# Redesigning a three-helix minibinder against a polyketide cyclase

## The surface and the starting design

The binder covers a largely greasy patch of the target, built from helical residues and the strands and loops beside them, with a row of positive charges along one edge and an acidic residue near another. The target is a polyketide cyclase from Chloroflexota; the binder is a minibinder of 63 residues folded into three helices.

Target sequence: MGTIQEVTLIAGSQDQVWKAVVDYPARTRWWPRVKEARLLDEGPLQVGSRIRLKVDKDQFTSTVVEVHPPERLVLLVKGPGFRVTHSYRLQPTGVKTEVTMSGEYGGLIGSLVVRFMQRSVRRDLTDELAALKGAAEASSAE

Starting design: SEEEEEEEEEEMAKLLEDVSPMQVLKYLAAALGSSKESRKRAKRALRKLVKELKEYRERRRRQ

Predicted complex (target, then binder):
């Protein structure tokens, strides 16, 4: 099992950053790699909520396995022989918010992928963090 | 032998650098199916994918 994480500091309150994190449909507007982001369940995100995503050419469904507004969200994608958890932790730091984004790869296949594809996994995390930072900071400037 | 394996693994990591992790997860899951799998069998499937990607990229470069 392997975990890769990246951290960034976002100019915005914890609540402002959290709104950007959980507004999955909006991602198609601020992160060009997200071609589709659809909530499959009604209401706010809760444990069990499902999100259909298309990132570049990759389509998958994530399931919320932990959500503690405004500080923590954990999503899970499962398949035969693999589990991938994608998580966010938001911690206020003065007037800004520190965001830690993590990818955890489990199962036999997941362990191989993270072992051989660390650079690609880390790049995906840094790309998402940069896009989130831009979106959240643009909202606070308005 | 240990050094040779490390060199092979680093080469594989380089060839996979521009490939989506989700695509590889799905490829390996499909290639291994529902049978009980070992790390050795999964690594063989990954090595085969890397070889196919290398051949594909070489064909594109020559066009």
């Amino acid at each position: 099992m392997g975990t890769i994480q990246e951290v960034t500091l976002i100019a915005g309150s914890q609540d402002q950053v959290w709104k950007a994190v959980v507004d999955y449909p909006a991602r198609t507007r601020w992160w060009p790699r997200v071609k589709e982001a659809r909530l499959l369940d009604e209401g706010p995100l809760q444990v069990g909520s499902r999100i259909r995503l298309k990132v570049d050419k990759d389509q998958f469904t994530s399931t919320v396995v932990e959500v503690h507004p405004p500080e923590r969200l954990v999503l899970l994608v499962k398949g035969p022989g693999f589990r991938v958890t994608h998580s966010y932790r938001l911690q206020p730091t003065g007037v800004k918010t520190e965001v830690t984004m993590s990818g955890e790869y489990g199962g036999l296949i997941g362990s191989l992928v993270v072992r051989f594809m660390q650079r690609s996994v880390r790049r995906d995390l840094t790309d998402e963090l940069a896009a989130l930072k831009g979106a959240a900071e643009a909202s606070s400037a308005e | 032998s240990e050094e040779e394996e490390e060199e092979e693994e680093e080469e594989m990591a380089k060839l996979l650098e521009d490939v989506s992790p989700m695509q590889v997860l799905k490829y390996l899951a499909a290639a291994l199916g529902s049978s009980k799998e070992s790390r050795k069998r999964a690594k063989r499937a990954l090595r085969k994918l890397v070889k196919e990607l290398k051949e594909y990229r070489e064909r594109r470069r020559r066009q």

On the target, L108, I109, L112, V113, F116 and M117 supply helical grease, and F60 and F82 add strand aromatics. R115, R119 and R123 carry the positive charge, and D58 the negative. In the starting design, helix 1 lies along F116 and the arginines, helix 2 fills the greasy centre, and helix 3 covers L108 and L112.

Every structure and every outcome below is computed, judged at the modelled interface between the two proteins; nothing has been measured. Each candidate is compared with the working design, the best one so far.

## S20P and L25I

This candidate changes S20, in the loop after helix 1, and L25, in the middle of helix 2, and it is predicted to bind better than the starting design. S20 hydrogen-bonds to target D58, whereas P20 only grazes its surroundings. I25 keeps L25's contacts with target F82, I109 and V113 and adds Y105. The extra greasy contact may outweigh the lost polar one. Both substitutions enter the working design.

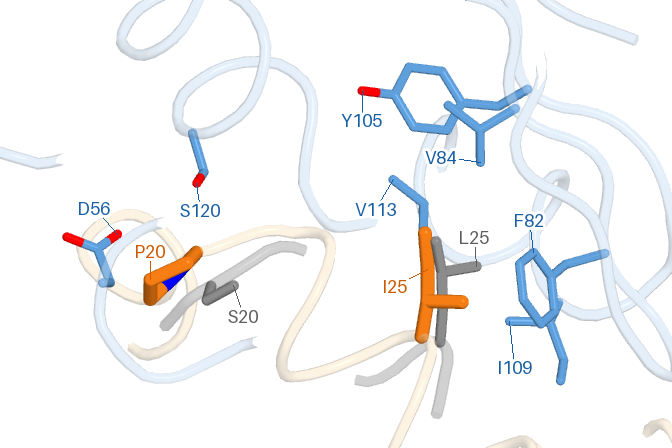
L25I and S20P, with the old side chains in gray, the new ones in orange and target residues including F82, Y105, I109 and V113 in blue. Throughout, dashed lines are the polar contacts of just the one model drawn; the text follows the consensus of the predictions, so the two can differ.

## E17D and I25F

With E17D near the end of helix 1 and I25F in the greasy centre, computed binding goes down sharply. D17 keeps both the salt bridge to target R119 and the backbone hydrogen bond to R123. F25 touches everything I25 did, plus target V84 and G110. More contact is therefore not better here; a rigid aromatic ring may simply fit this pocket poorly. The working design keeps E17 and I25.

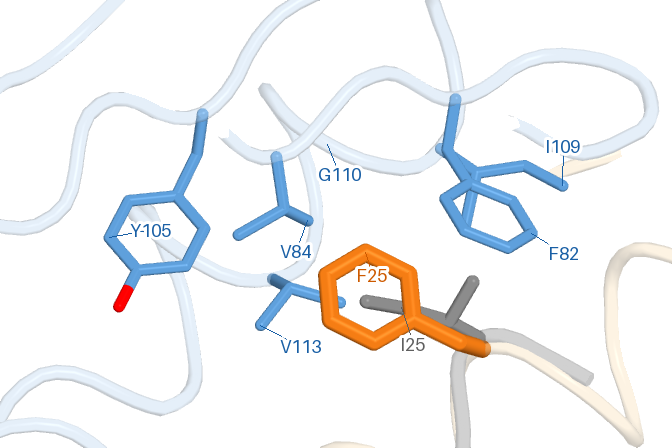
I25F beside target residues F82, V84, Y105, I109, G110 and V113.

## E17A and Q23E

Shortening E17 to alanine and giving Q23, on helix 2, a negative charge is predicted to be harmless: the candidate ranks about level with the working design. A17 loses the salt bridge to target R119 but keeps the backbone hydrogen bond to R123. E23 places its charge near the like charge of target D58, while the binder's K26 gains a salt bridge to that same residue. These gains and losses may roughly cancel. Neither substitution is carried forward.

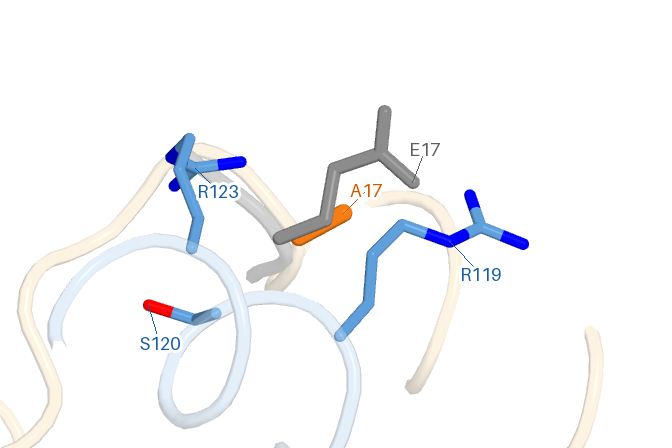
E17A beside target residues R119, S120 and R123.

## D18L and K43R

D18L, in the loop after helix 1, and K43R, on helix 3, are together predicted to be damaging. D18 forms a salt bridge with target R123, which L18 merely brushes. R43 lies close to target R115, a like charge, though the binder's R39 no longer does. Losing the acid opposite R123 is the likelier cost, since leucine offers that arginine no charge in return. D18 and K43 stay.

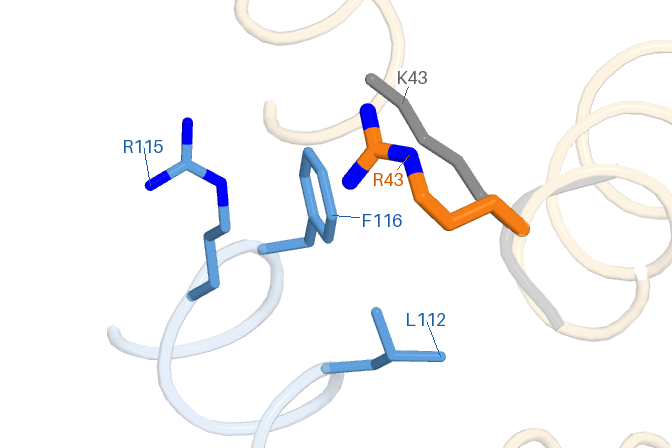
K43R beside target residues L112, R115 and F116.

## E9N, E17L and S38T

This candidate alters two acids on helix 1 and a serine in the loop before helix 3, and is predicted to bind far worse. In the working design E9 pairs with target R115 and lies against F116, E17 pairs with R119, and S38 sits at the margin of L108. The new complex is not modelled with enough confidence to read its contacts, so the fall cannot be assigned to any one change. All three are dropped.

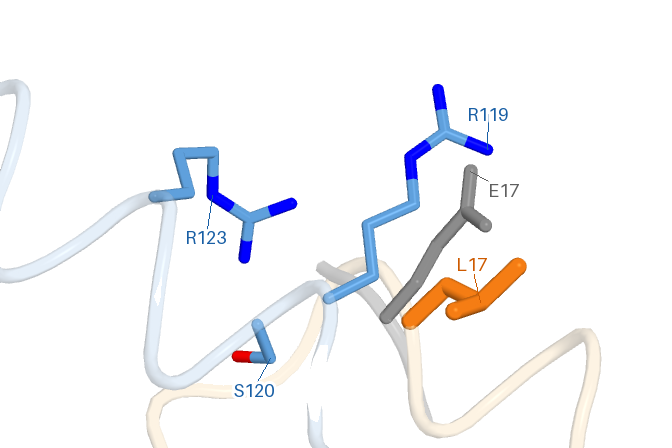
E17L beside target residues R119, S120 and R123.

## P20K and K26T

Replacing P20 in the loop with lysine and K26 on helix 2 with threonine is predicted to be harmful. K20 leans on target R33 and D56, but brings its charge close to the like charge of R33. K26's side chain hydrogen-bonds to the backbone of target Q59 and rests against D58; the shorter T26 loses the bond and scarcely reaches D58. That lost bond probably contributes. P20 and K26 are retained.

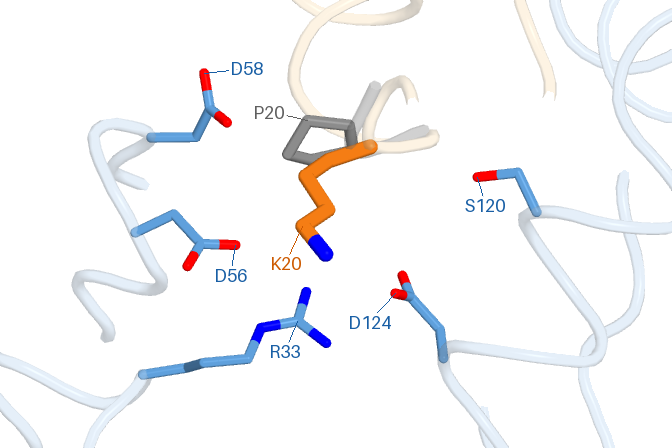
P20K beside target residues R33, D56, D58, S120 and D124.

## A13R, S38T and R39K

Together, A13R on helix 1, S38T in the loop and R39K on helix 3 are predicted to be helpful. R13 still lies against target F116, as A13 did, and its side chain gains a hydrogen bond to the backbone of R115, despite the like charge nearby. T38 and K39 behave much as S38 and R39 did around target L108. The new bond is a plausible source of the gain, though no variant isolates it. All three substitutions join the working design.

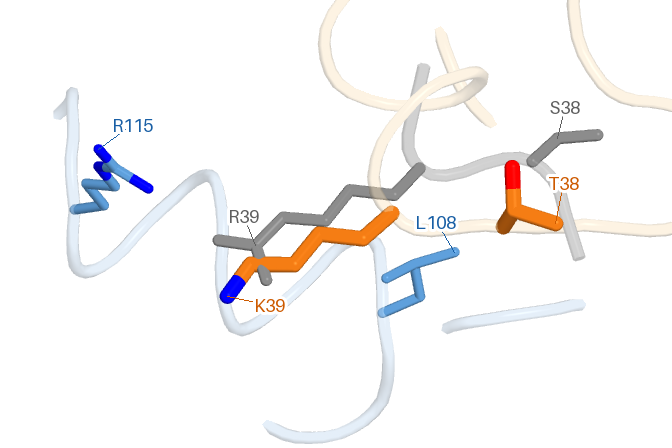
R39K and S38T beside target residues L108 and R115.

## L16M and Q23N

For L16M on helix 1 and Q23N on helix 2, computed binding goes down by a large margin. Yet M16 still covers target M117, and N23 stays at the edge of D58 just as Q23 did. The contacts do not explain the result, nor do they show which substitution is responsible. L16 and Q23 remain.

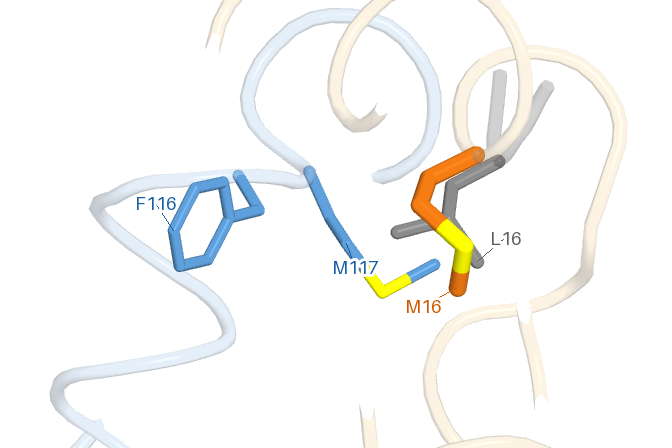
L16M beside target residues F116 and M117.

## E9L, K14W and K26Y

Three larger or greasier side chains, two on helix 1 and one on helix 2, make a candidate that is predicted to bind far worse. L9 keeps its hold on target F116 but gives up the salt bridge to R115, and W14 stays at the fringe of R119, as K14 did. Y26 covers target D58 and F82 but loses K26's hydrogen bond to the backbone of Q59. Tyrosine's added contact probably does not repay that loss. The working design is unchanged.

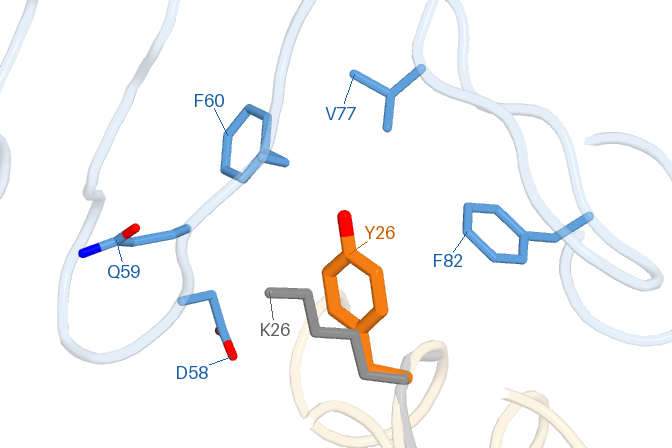
K26Y beside target residues D58, Q59, F60, V77 and F82.

## E17L, A42Y and K43D

E17L on helix 1, with A42Y and K43D on helix 3, is predicted to be strongly damaging. L17 touches target R119 without the salt bridge. Y42 reaches I109 and L112 as well as A42's partner L108. D43 removes a like charge near target R115, but forms no salt bridge with it. Tyrosine may be too bulky for a site that held alanine, whatever it touches. None of the three is kept.

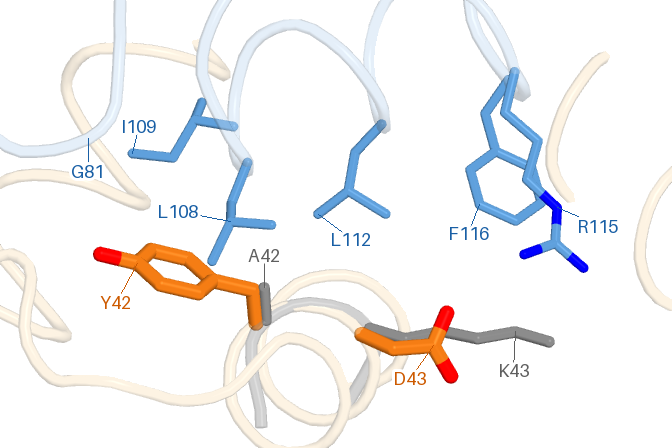
A42Y and K43D beside target residues G81, L108, I109, L112, R115 and F116.

## P21L and A42L

P21 opens helix 2 against target S120 and V121, and A42 faces L108 from helix 3. With leucine at both positions, the candidate is predicted to bind far worse. Its interface is too uncertain to describe, so the contacts give no reason and the two effects cannot be separated. Proline and alanine stay in place.

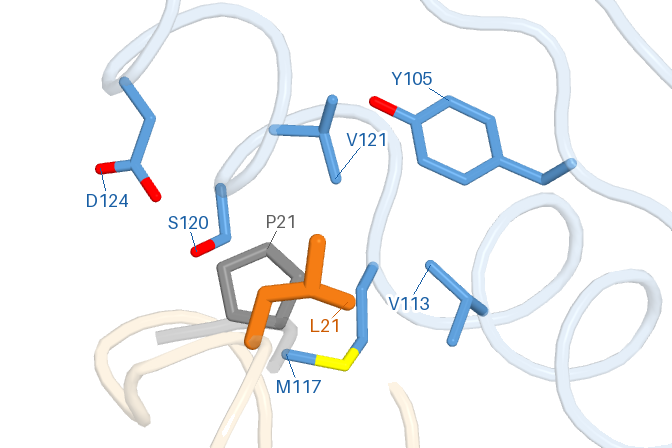
P21L beside target residues Y105, V113, M117, S120, V121 and D124.

## M12E, P21K and K26M

Here an acid replaces M12 on helix 1, a lysine P21 and a methionine K26, and computed binding falls steeply. E12 still touches target F116, and K21 gains a salt bridge to D124. M26, however, has no steady partner, and the hydrogen bond to the backbone of target Q59 is gone. As with Y26, that loss probably matters, although M12E may be just as much to blame. All three are set aside.

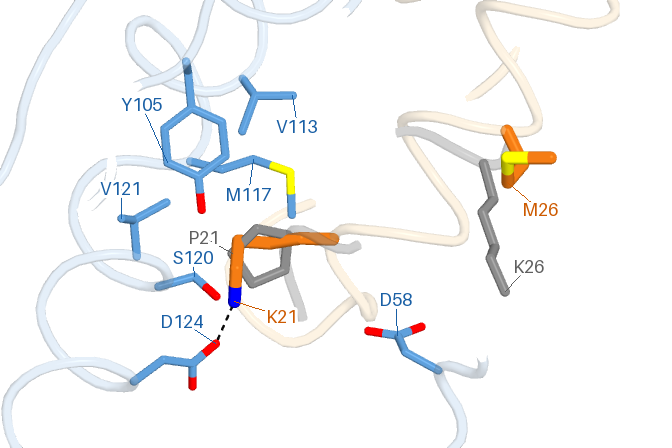
P21K and K26M beside target residues D58, Y105, V113, M117, S120, V121 and D124.

## K26Q and L28I

K26Q and L28I, both on helix 2, are predicted to be advantageous together. Q26 keeps the side-chain hydrogen bond to the backbone of target Q59 without lysine's charge, and I28 stays against I109 as L28 did. Keeping that bond may explain why glutamine is accepted, but the contacts do not show where the improvement comes from. Both changes go forward.

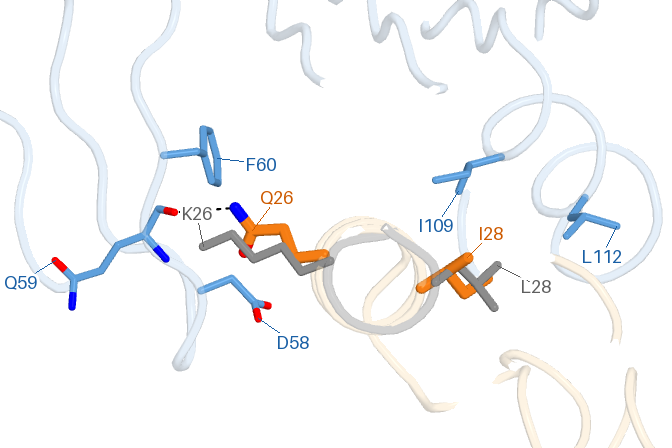
K26Q and L28I beside target residues D58, Q59, F60, I109 and L112.

## I25M and E37L

This candidate puts methionine at the centre of helix 2 and leucine in the loop before helix 3, and it is predicted to bind better. M25 retains all of I25's contacts and also reaches target V84. L37 gives up E37's hydrogen bond to the backbone of G81, but covers G81, L108 and I109. Flexible methionine probably settles into the pocket more easily than rigid phenylalanine. Both substitutions are adopted.

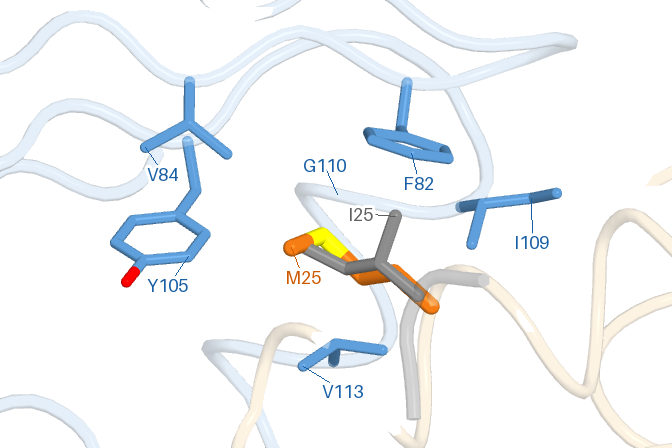
I25M beside target residues F82, V84, Y105, I109, G110 and V113.

## E9N and A30V

E9N on helix 1 and A30V on helix 2 are predicted to be tolerated, leaving the candidate about level with the working design. N9 loses the salt bridge to target R115 but still rests on F116. Neither A30 nor V30 has a steady target contact. The contact with F116 may be enough at position 9. With no clear gain, neither substitution is carried forward.

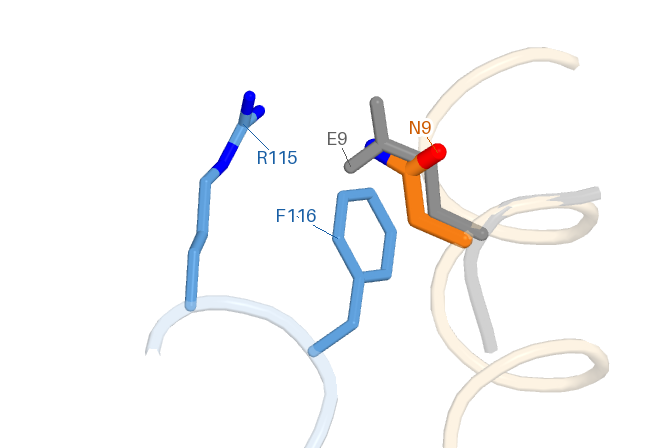
E9N beside target residues R115 and F116.

## E17K and V19F

Reversing the charge at E17 and enlarging V19, in the loop after helix 1, is predicted to be harmful. K17 loses the salt bridge to target R119, though its backbone still bonds to R123 and now to S120 too. F19 keeps V19's backbone bond to S120. A positive charge beside R119 and R123 is likely unwelcome. E17 and V19 are kept.

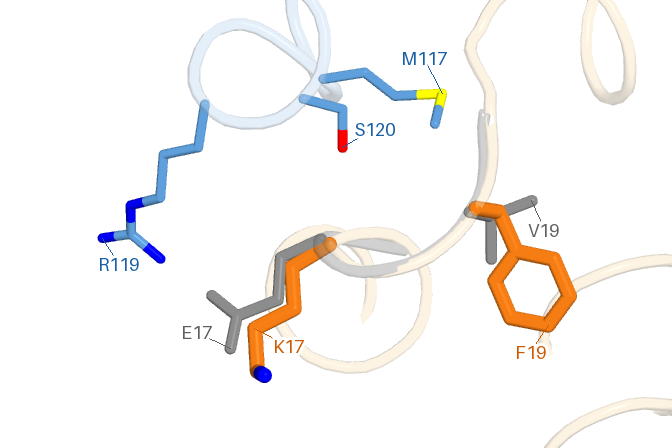
E17K and V19F beside target residues M117, R119 and S120.

## The final design

The best design overall is the one formed by I25M and E37L on top of the earlier accepted changes. It differs from the start by A13R, S20P, L25M, K26Q, L28I, E37L, S38T and R39K, and is predicted to bind far better.

Final design: SEEEEEEEEEEMRKLLEDVPPMQVMQYIAAALGSSKLTKKRAKRALRKLVKELKEYRERRRRQ

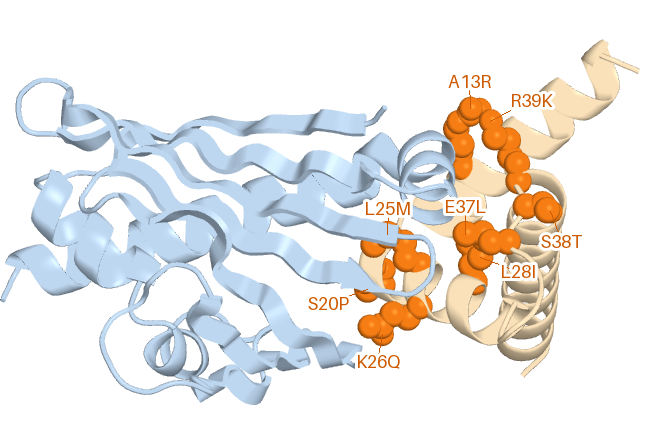
The whole final complex, with the target in pale blue, the binder in pale orange and the side chains that differ from the start as orange spheres.

## What this target wants from a binder

The predictions favor a greasy helix 2 at the centre. Position 25 wants a flexible or branched aliphatic side chain against target F82, Y105, I109 and V113; phenylalanine came with a large loss. Position 28 accepts isoleucine over I109, and leucine at 37 extends the cover to L108.

Position 26 wants a side chain that hydrogen-bonds to the backbone of target Q59. Lysine and glutamine do so; threonine, tyrosine and methionine lose the bond, and each came with a weaker prediction.

Along the target's arginines, the predictions favor acids or neutral side chains over grease or added positive charge. D18 opposite R123 looks worth keeping. E17 can become alanine at little cost, but leucine and lysine there accompanied losses. E9 can become asparagine, so its salt bridge to R115 seems dispensable. Arginine at 13 shows that a positive charge near R115 can still be accepted.

Other positions call for restraint. Alanine at 42 and proline at 21 look best left alone, as do M12 and L16, and proline at 20 looks better than lysine.

These lessons keep a common doubt: every substitution was tried alongside at least one other, so blame and credit are shared. The safest reading is that filling the greasy centre helps when the shape suits it, and that extra contact alone does not promise stronger predicted binding.